The site on this bacterial CopG family transcriptional regulator posed a mixed chemical problem: its helices and loops presented carboxylates, lysines and nonpolar side chains close together, and a binder had to accommodate all three. The starting binder was a 124-residue nanobody (VHH).

Target sequence: MREPKVTVKIPRPLYRKIQQVVEDSGFNSPTDFIVYVLRDLMGEADEEKKPEFTQDELDDVKRKLKNLGYL

Starting nanobody: QVQLVESGGGLVQAGDSLRLACAASGIPFLVNAMGWFRQAPGKEREYIARIKLITGNTYYADSVKGRYTISRDNAKNTAYLQMNSLKPEDTANYYCAAAELLSGYTRVPDYDYWGQGTQVTVSS

Backbone model:
């Protein structure tokens, strides 16, 4: 039996910034990006990770995330 | 700004234990891990261990697994490296480092912030 997914709510302005980061980034959706970031924060990606992204792609996403902190 | 200051290095004899500390200040939200590297004379800087800041999960290079333990004191914003059963080949300059999220966490370019290092010398 698969565990059901849960729904969380996030502010629309934050979601729009996530959409901008995901656009042209190699992520398939804002949901995939959010899950990837949470797995990275929680450490799960380190155990069975497959390289999904190059260092250049991750560096670009990191740069975009820094910009989300507002100028 | 992030500042990392290592301490606890020194001269010890083979078989001894030593505990390094890395006091961190200015850690931004984007930093996800703290780690330790070492560099012996004439060698490249070598990954040793890391600890994830949110979960406390720890990871070790094969060369030190079973002998070294990384830990963190959240209240002091300090990471520690406990080194046991030290050998002369453990002699190196030991560096504390911190990495932003979405990194590989095992290579020098994965780490964005670095301390100045603390020397550990293990005599026979």

All structures and effects were computed, by comparing predicted interfaces, and none was measured. Numbering ran sequentially along each chain rather than by an antibody scheme, and residues belong to the nanobody unless marked as the target's. Each step modified the incumbent, the best design up to that point.

In the first step, tyrosines in place of Asn32 (CDR1) and Arg50 (CDR2) reduced predicted binding. Asn32 had hydrogen-bonded to the side chain and backbone of target Asp40 and rested against target Leu41, whereas Arg50 had no stable partner. The variant could not be placed reliably, and the loss could not be assigned to either substitution.

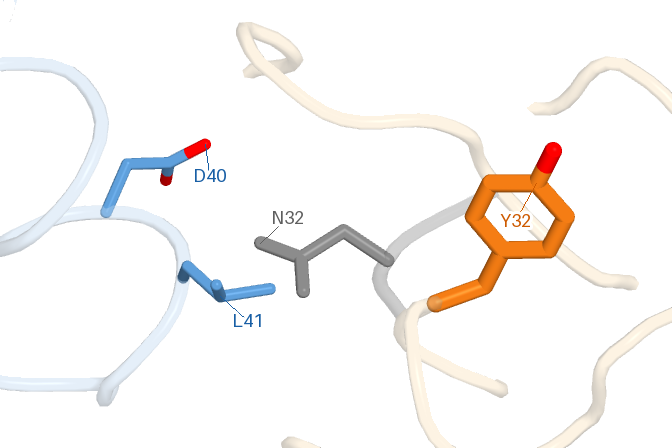
Tyrosine in place of Asn32, with the old side chain gray, the new one orange, and target Asp40 and Leu41 blue. These views use one predicted model apiece and draw its polar contacts as dashes; only those that persist from model to model count as bonds in the text.

Versus the incumbent, the variant with lysine in place of Asn32 and tyrosine in place of Leu102 (CDR3) was predicted to be the weaker binder. Leu102 had nestled among target Tyr36, Val37, Asp40 and Lys62. No dependable arrangement emerged; either larger side chain may have crowded the surroundings of target Asp40.

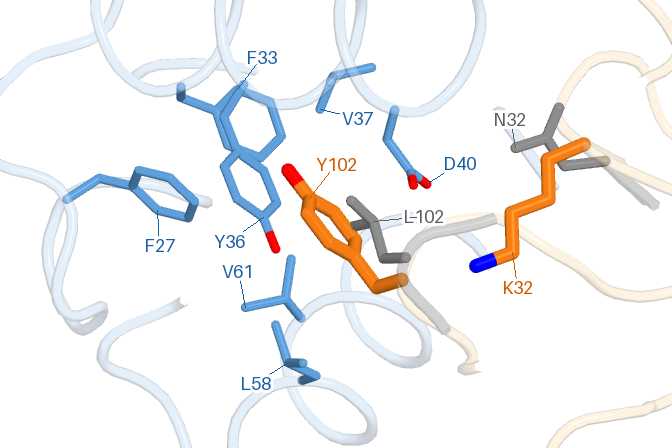
Tyrosine in place of Leu102 and lysine in place of Asn32, near target Phe33, Tyr36, Val37 and Asp40.

For lysine in place of Asn57 and phenylalanine in place of Tyr59, both in CDR2, the prediction was that binding went up. Asn57 had only grazed target Met42 and Gly43, while Lys57 lay against that glycine and formed a salt bridge with target Glu47. Lacking the hydroxyl, Phe59 exchanged a hydrogen bond to the target Gly43 backbone for packing against target Asp46 and Glu47.

Nearby, Arg50 and Lys52 met target Asp46, and Lys52 paired with target Asp40, although Glu100 lost its salt bridge to target Lys66. A closer match between basic CDR2 and this acidic stretch plausibly explained the gain. Both substitutions were carried forward.

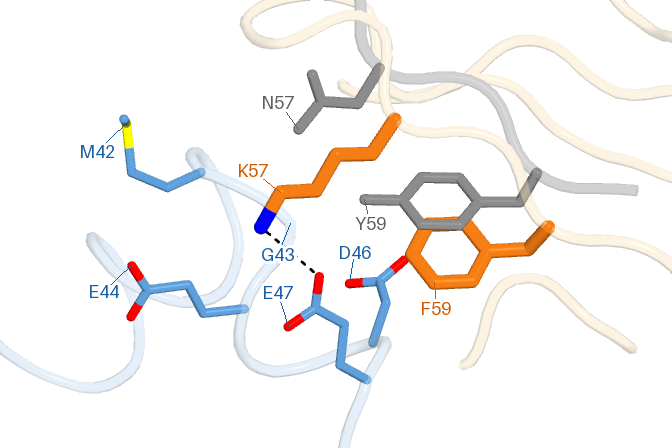
Lysine in place of Asn57 and phenylalanine in place of Tyr59, near target Met42, Gly43, Asp46 and Glu47.

With tyrosine alone in place of Asn32, binding was expected to be severely compromised. The variant had no reliable placement. A small amide can both donate and accept hydrogen bonds at close range, and a bulky ring probably could not reproduce those made to target Asp40.

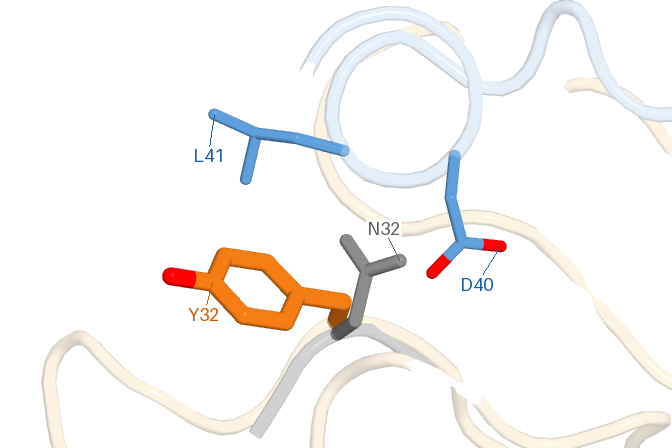
Tyrosine in place of Asn32, beside target Asp40 and Leu41.

As far as predicted binding went, glycine in place of Lys57 with leucine in place of Asp110 (CDR3) was strongly detrimental. Glycine removed the side chain that had paired with target Glu47, while Asp110 had merely brushed target Gln55. The missing salt bridge was a plausible cause, but the complex was too uncertain to confirm it.

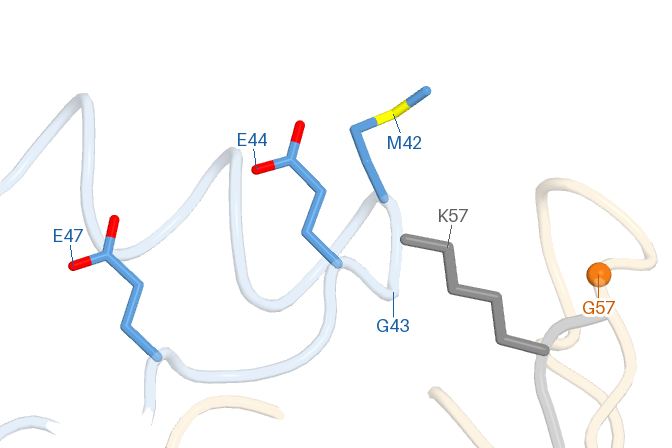
Glycine in place of Lys57, near target Gly43 and Glu47.

Glutamine in place of Phe59 with histidine in place of Tyr105 (CDR3) sharply reduced modelled binding. Tyr105 had hydrogen-bonded to target Asp40, and both original rings had leaned on target Asp46. The replacements may have covered this acidic surface less well, though no trustworthy geometry was obtained.

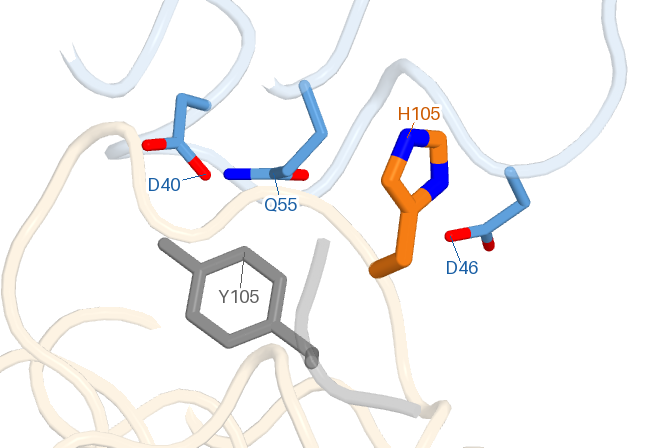
Histidine in place of Tyr105, near target Asp40, Asp46 and Gln55.

Against the incumbent, the variant with asparagine in place of Tyr105 was computed to bind more weakly. The shorter side chain hydrogen-bonded to target Tyr36 instead of Asp40. Asn32 also lost its bond to the target Asp40 side chain, and Leu102 its packing against target Val37 and Asp40. New salt bridges from Glu100 to target Lys62 and Lys66, and a bond from Asn32 to the target Leu41 backbone, apparently did not compensate.

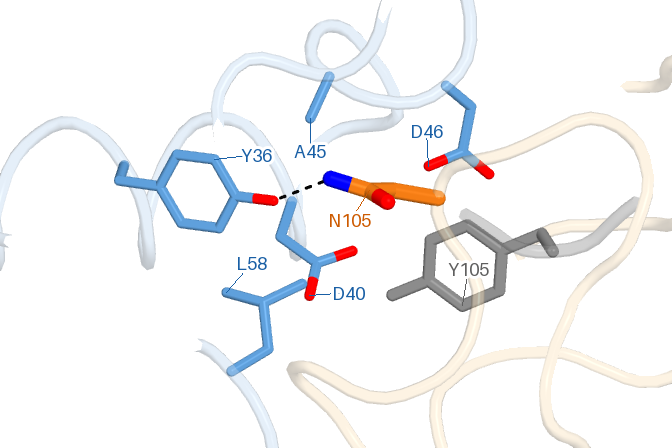
Asparagine in place of Tyr105, near target Tyr36, Asp40 and Asp46, with the old binder superimposed on the new pose.

For tyrosine in place of Phe59 and valine in place of Asp112 (CDR3), predicted binding was down. The restored hydroxyl regained its bond to the target Gly43 backbone, but Arg50 and Lys52 no longer packed against target Asp46, nor Lys57 against target Gly43. Asp112 had scarcely reached target Lys66, and valine found no lasting partner. The hydroxyl may have shifted CDR2 unfavorably, although its effect was not isolated.

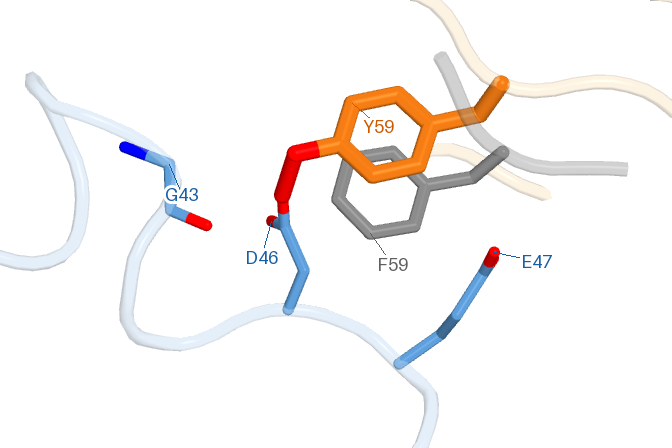
Tyrosine in place of Phe59, beside target Gly43, Asp46 and Glu47.

With aspartate in place of Thr55 (CDR2) and lysine in place of Leu102, binding was expected to be badly impaired. Thr55 had touched target Met42 and bonded to its backbone, and Leu102 had occupied a patch including target Phe33, Tyr36 and Val37. No credible binding mode resulted, perhaps because burying charges against nonpolar groups is costly.

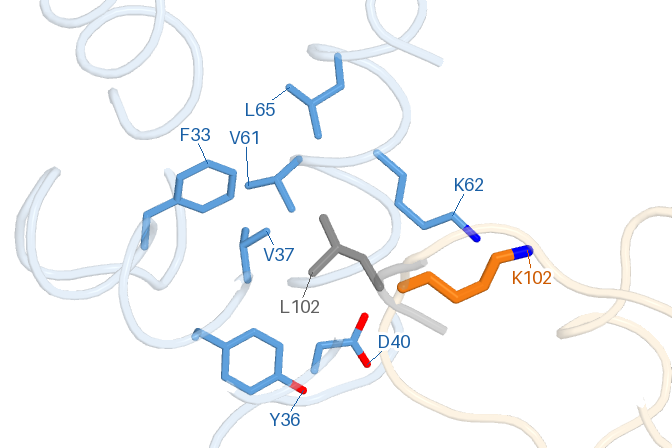
Lysine in place of Leu102, near target Phe33, Tyr36, Val37 and Lys62, with the variant superimposed on the earlier pose.

In terms of modelled binding, phenylalanine in place of Ile54 (CDR2) with tryptophan in place of Leu101 (CDR3) was detrimental. Both aliphatic residues had rested on target Leu41. Phe54 additionally reached target Met42, while Trp101 kept target Leu71 but left target Leu41 for Val37, Lys62 and Leu65. Thr55 lost its bond to the target Met42 backbone, suggesting that broader contact came at the expense of fit.

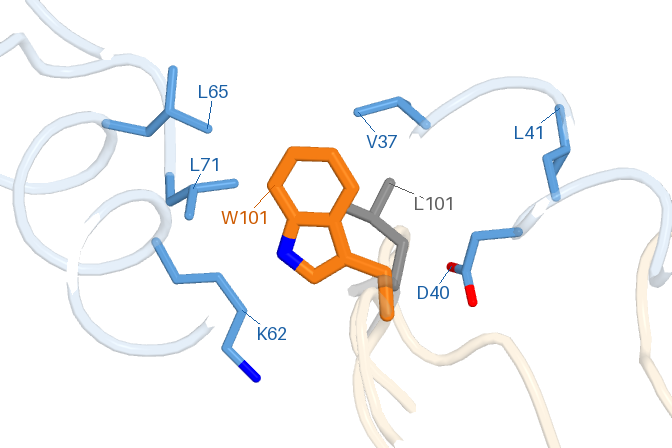
Tryptophan in place of Leu101, near target Val37, Leu41, Lys62, Leu65 and Leu71.

Asparagine in place of Gly104 (CDR3) boosted predicted binding. Glycine had offered only a backbone hydrogen bond to target Gln55. Asparagine kept it, packed against target Pro51, and added bonds to the target Phe53 backbone and to target Gln55. Its amide appeared to engage unused polar groups without disturbing other contacts, and the variant became the incumbent.

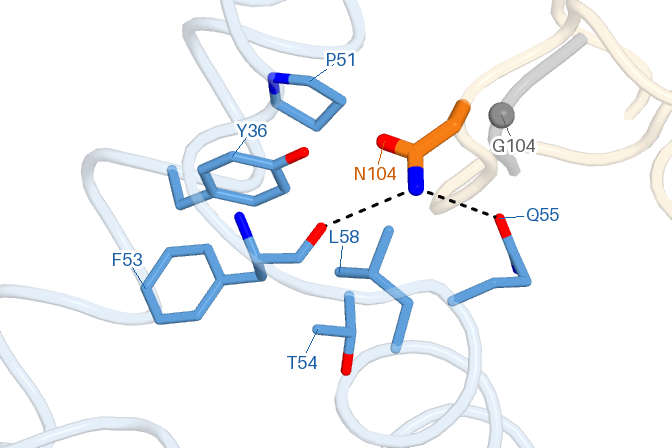
Asparagine in place of Gly104, near target Pro51, Phe53 and Gln55.

Relative to this incumbent, the variant with asparagine in place of Phe59 and histidine in place of Tyr105 was predicted to be a much weaker binder. Its position on the target was unresolved. As with the earlier pair at these positions, losing ring packing along target Asp40, Asp46 and Glu47 was a possible cause.

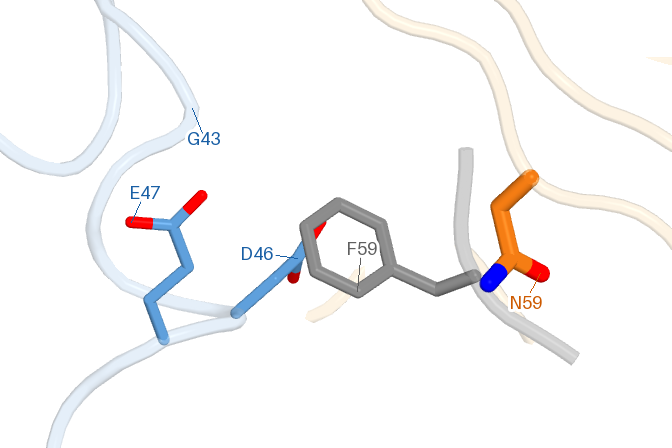
Asparagine in place of Phe59, near target Gly43, Asp46 and Glu47.

For lysine in place of Asn32 and arginine in place of Lys52 (CDR2), computed binding was far down. Lys52 had bridged target Asp40 and Asp46, sharing the former with Asn32. Arginine preserved the charge, so shape or the loss of the Asn32 amide may have mattered, but no reliable complex was available to distinguish them.

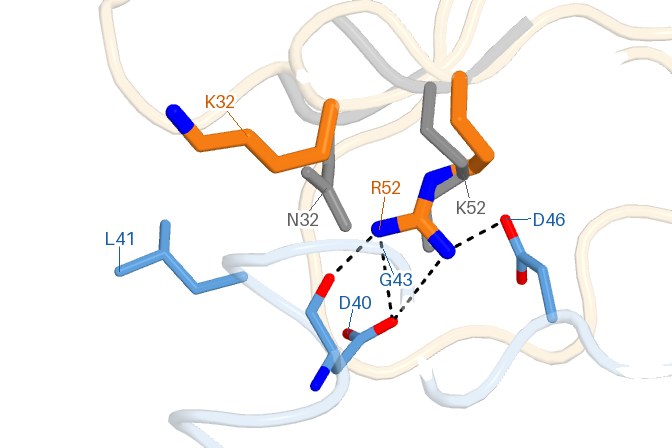
Arginine in place of Lys52 and lysine in place of Asn32, near target Asp40, Leu41, Gly43 and Asp46.

With methionine in place of Thr55 and glutamine in place of Asn104, binding was expected to suffer greatly. Methionine still touched target Met42 but lacked the hydroxyl to bond to its backbone. Glutamine, one methylene longer than asparagine, retained target Pro51 and Phe53 but lost the bonds to target Gln55. Packing apparently could not replace well-placed hydrogen bonds, though each substitution's share was unknown.

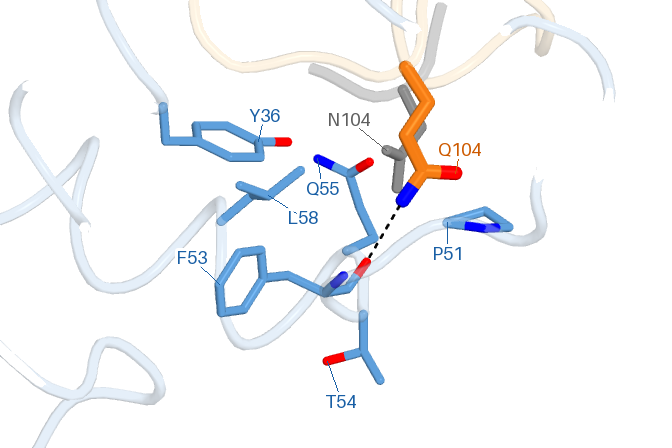
Glutamine in place of Asn104, near target Pro51, Phe53 and Gln55.

As far as predicted binding went, serine in place of Phe29 with histidine in place of Leu30, both in CDR1, was beneficial. Neither residue at position 29 engaged the target consistently, and His30 rested on target Leu71 as leucine had. The contacts did not explain the gain. Both substitutions were retained.

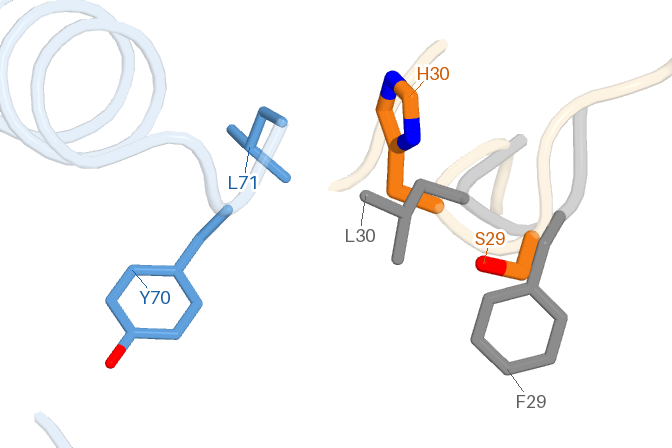
Histidine in place of Leu30 and serine in place of Phe29, with target Tyr70 and Leu71.

Lysine alone in place of Phe59 greatly reduced modelled binding. Where the ring had lain across target Asp46 and Glu47, lysine only skimmed the aspartate. Lys52 lost its packing against target Asp46, Leu102 traded packing against target Phe33 for Asp40, and Asn104 lost its backbone bond to target Gln55. Even beside carboxylates, this position seemed to need a flat surface more than a complementary charge.

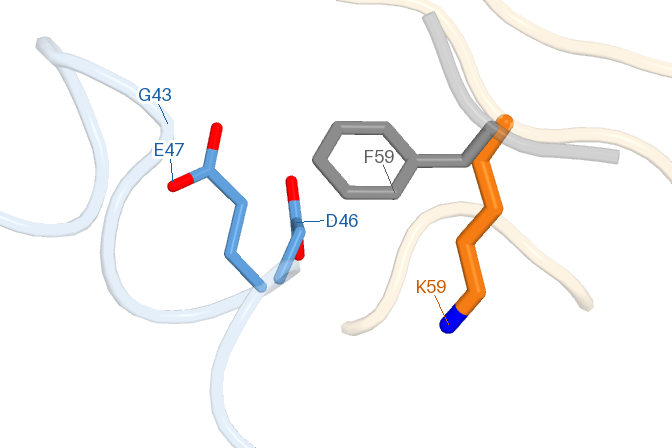
Lysine in place of Phe59, near target Gly43, Asp46 and Glu47.

Versus the incumbent, the variant with tryptophan in place of Glu100 (CDR3) was predicted to bind about equally well. A salt bridge to target Lys66 gave way to packing against target Lys62 and Lys66. An indole can lie along lysine side chains, which perhaps offset the lost charge pair. The substitution was not kept.

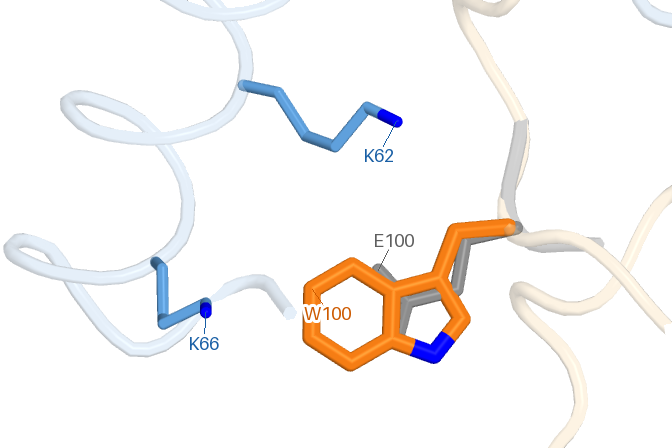
Tryptophan in place of Glu100, beside target Lys62 and Lys66.

The best design overall carried Ser29, His30, Lys57, Phe59 and Asn104. It was predicted to bind far better than the starting nanobody, with moderate confidence in its modelled interface.

Final sequence: QVQLVESGGGLVQAGDSLRLACAASGIPSHVNAMGWFRQAPGKEREYIARIKLITGKTFYADSVKGRYTISRDNAKNTAYLQMNSLKPEDTANYYCAAAELLSNYTRVPDYDYWGQGTQVTVSS

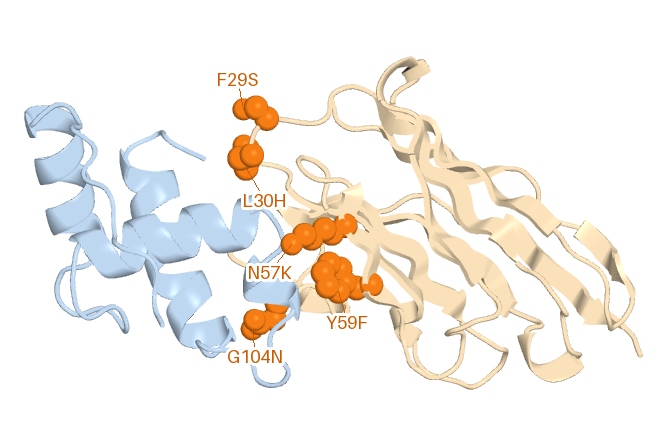
The whole final complex, with the target pale blue, the binder pale orange, and side chains that differ from the start as orange spheres.

Taken together, the predictions favored a binder that surrounded target Asp40 with a small amide at position 32, lysine at 52 and tyrosine at 105. They favored basic residues at 50, 52 and 57 facing target Asp46 and Glu47, with phenylalanine at 59 lying across those side chains. Aliphatic residues at 54, 101 and 102 suited the nonpolar helical surface from target Phe33 to Leu41, while the short polar side chains of Thr55 and Asn104 reached the target backbone. Ser29 and His30 were favored as a pair for unclear reasons, and position 100 accepted either glutamate or tryptophan.

The clearest things to avoid were tyrosine at 32, lysine at 59 and asparagine at 105, each tested alone. Paired substitutions also argued, less directly, against charges at 55 and 102, larger aromatic rings at 54, 101 and 102, and longer side chains at 55 and 104.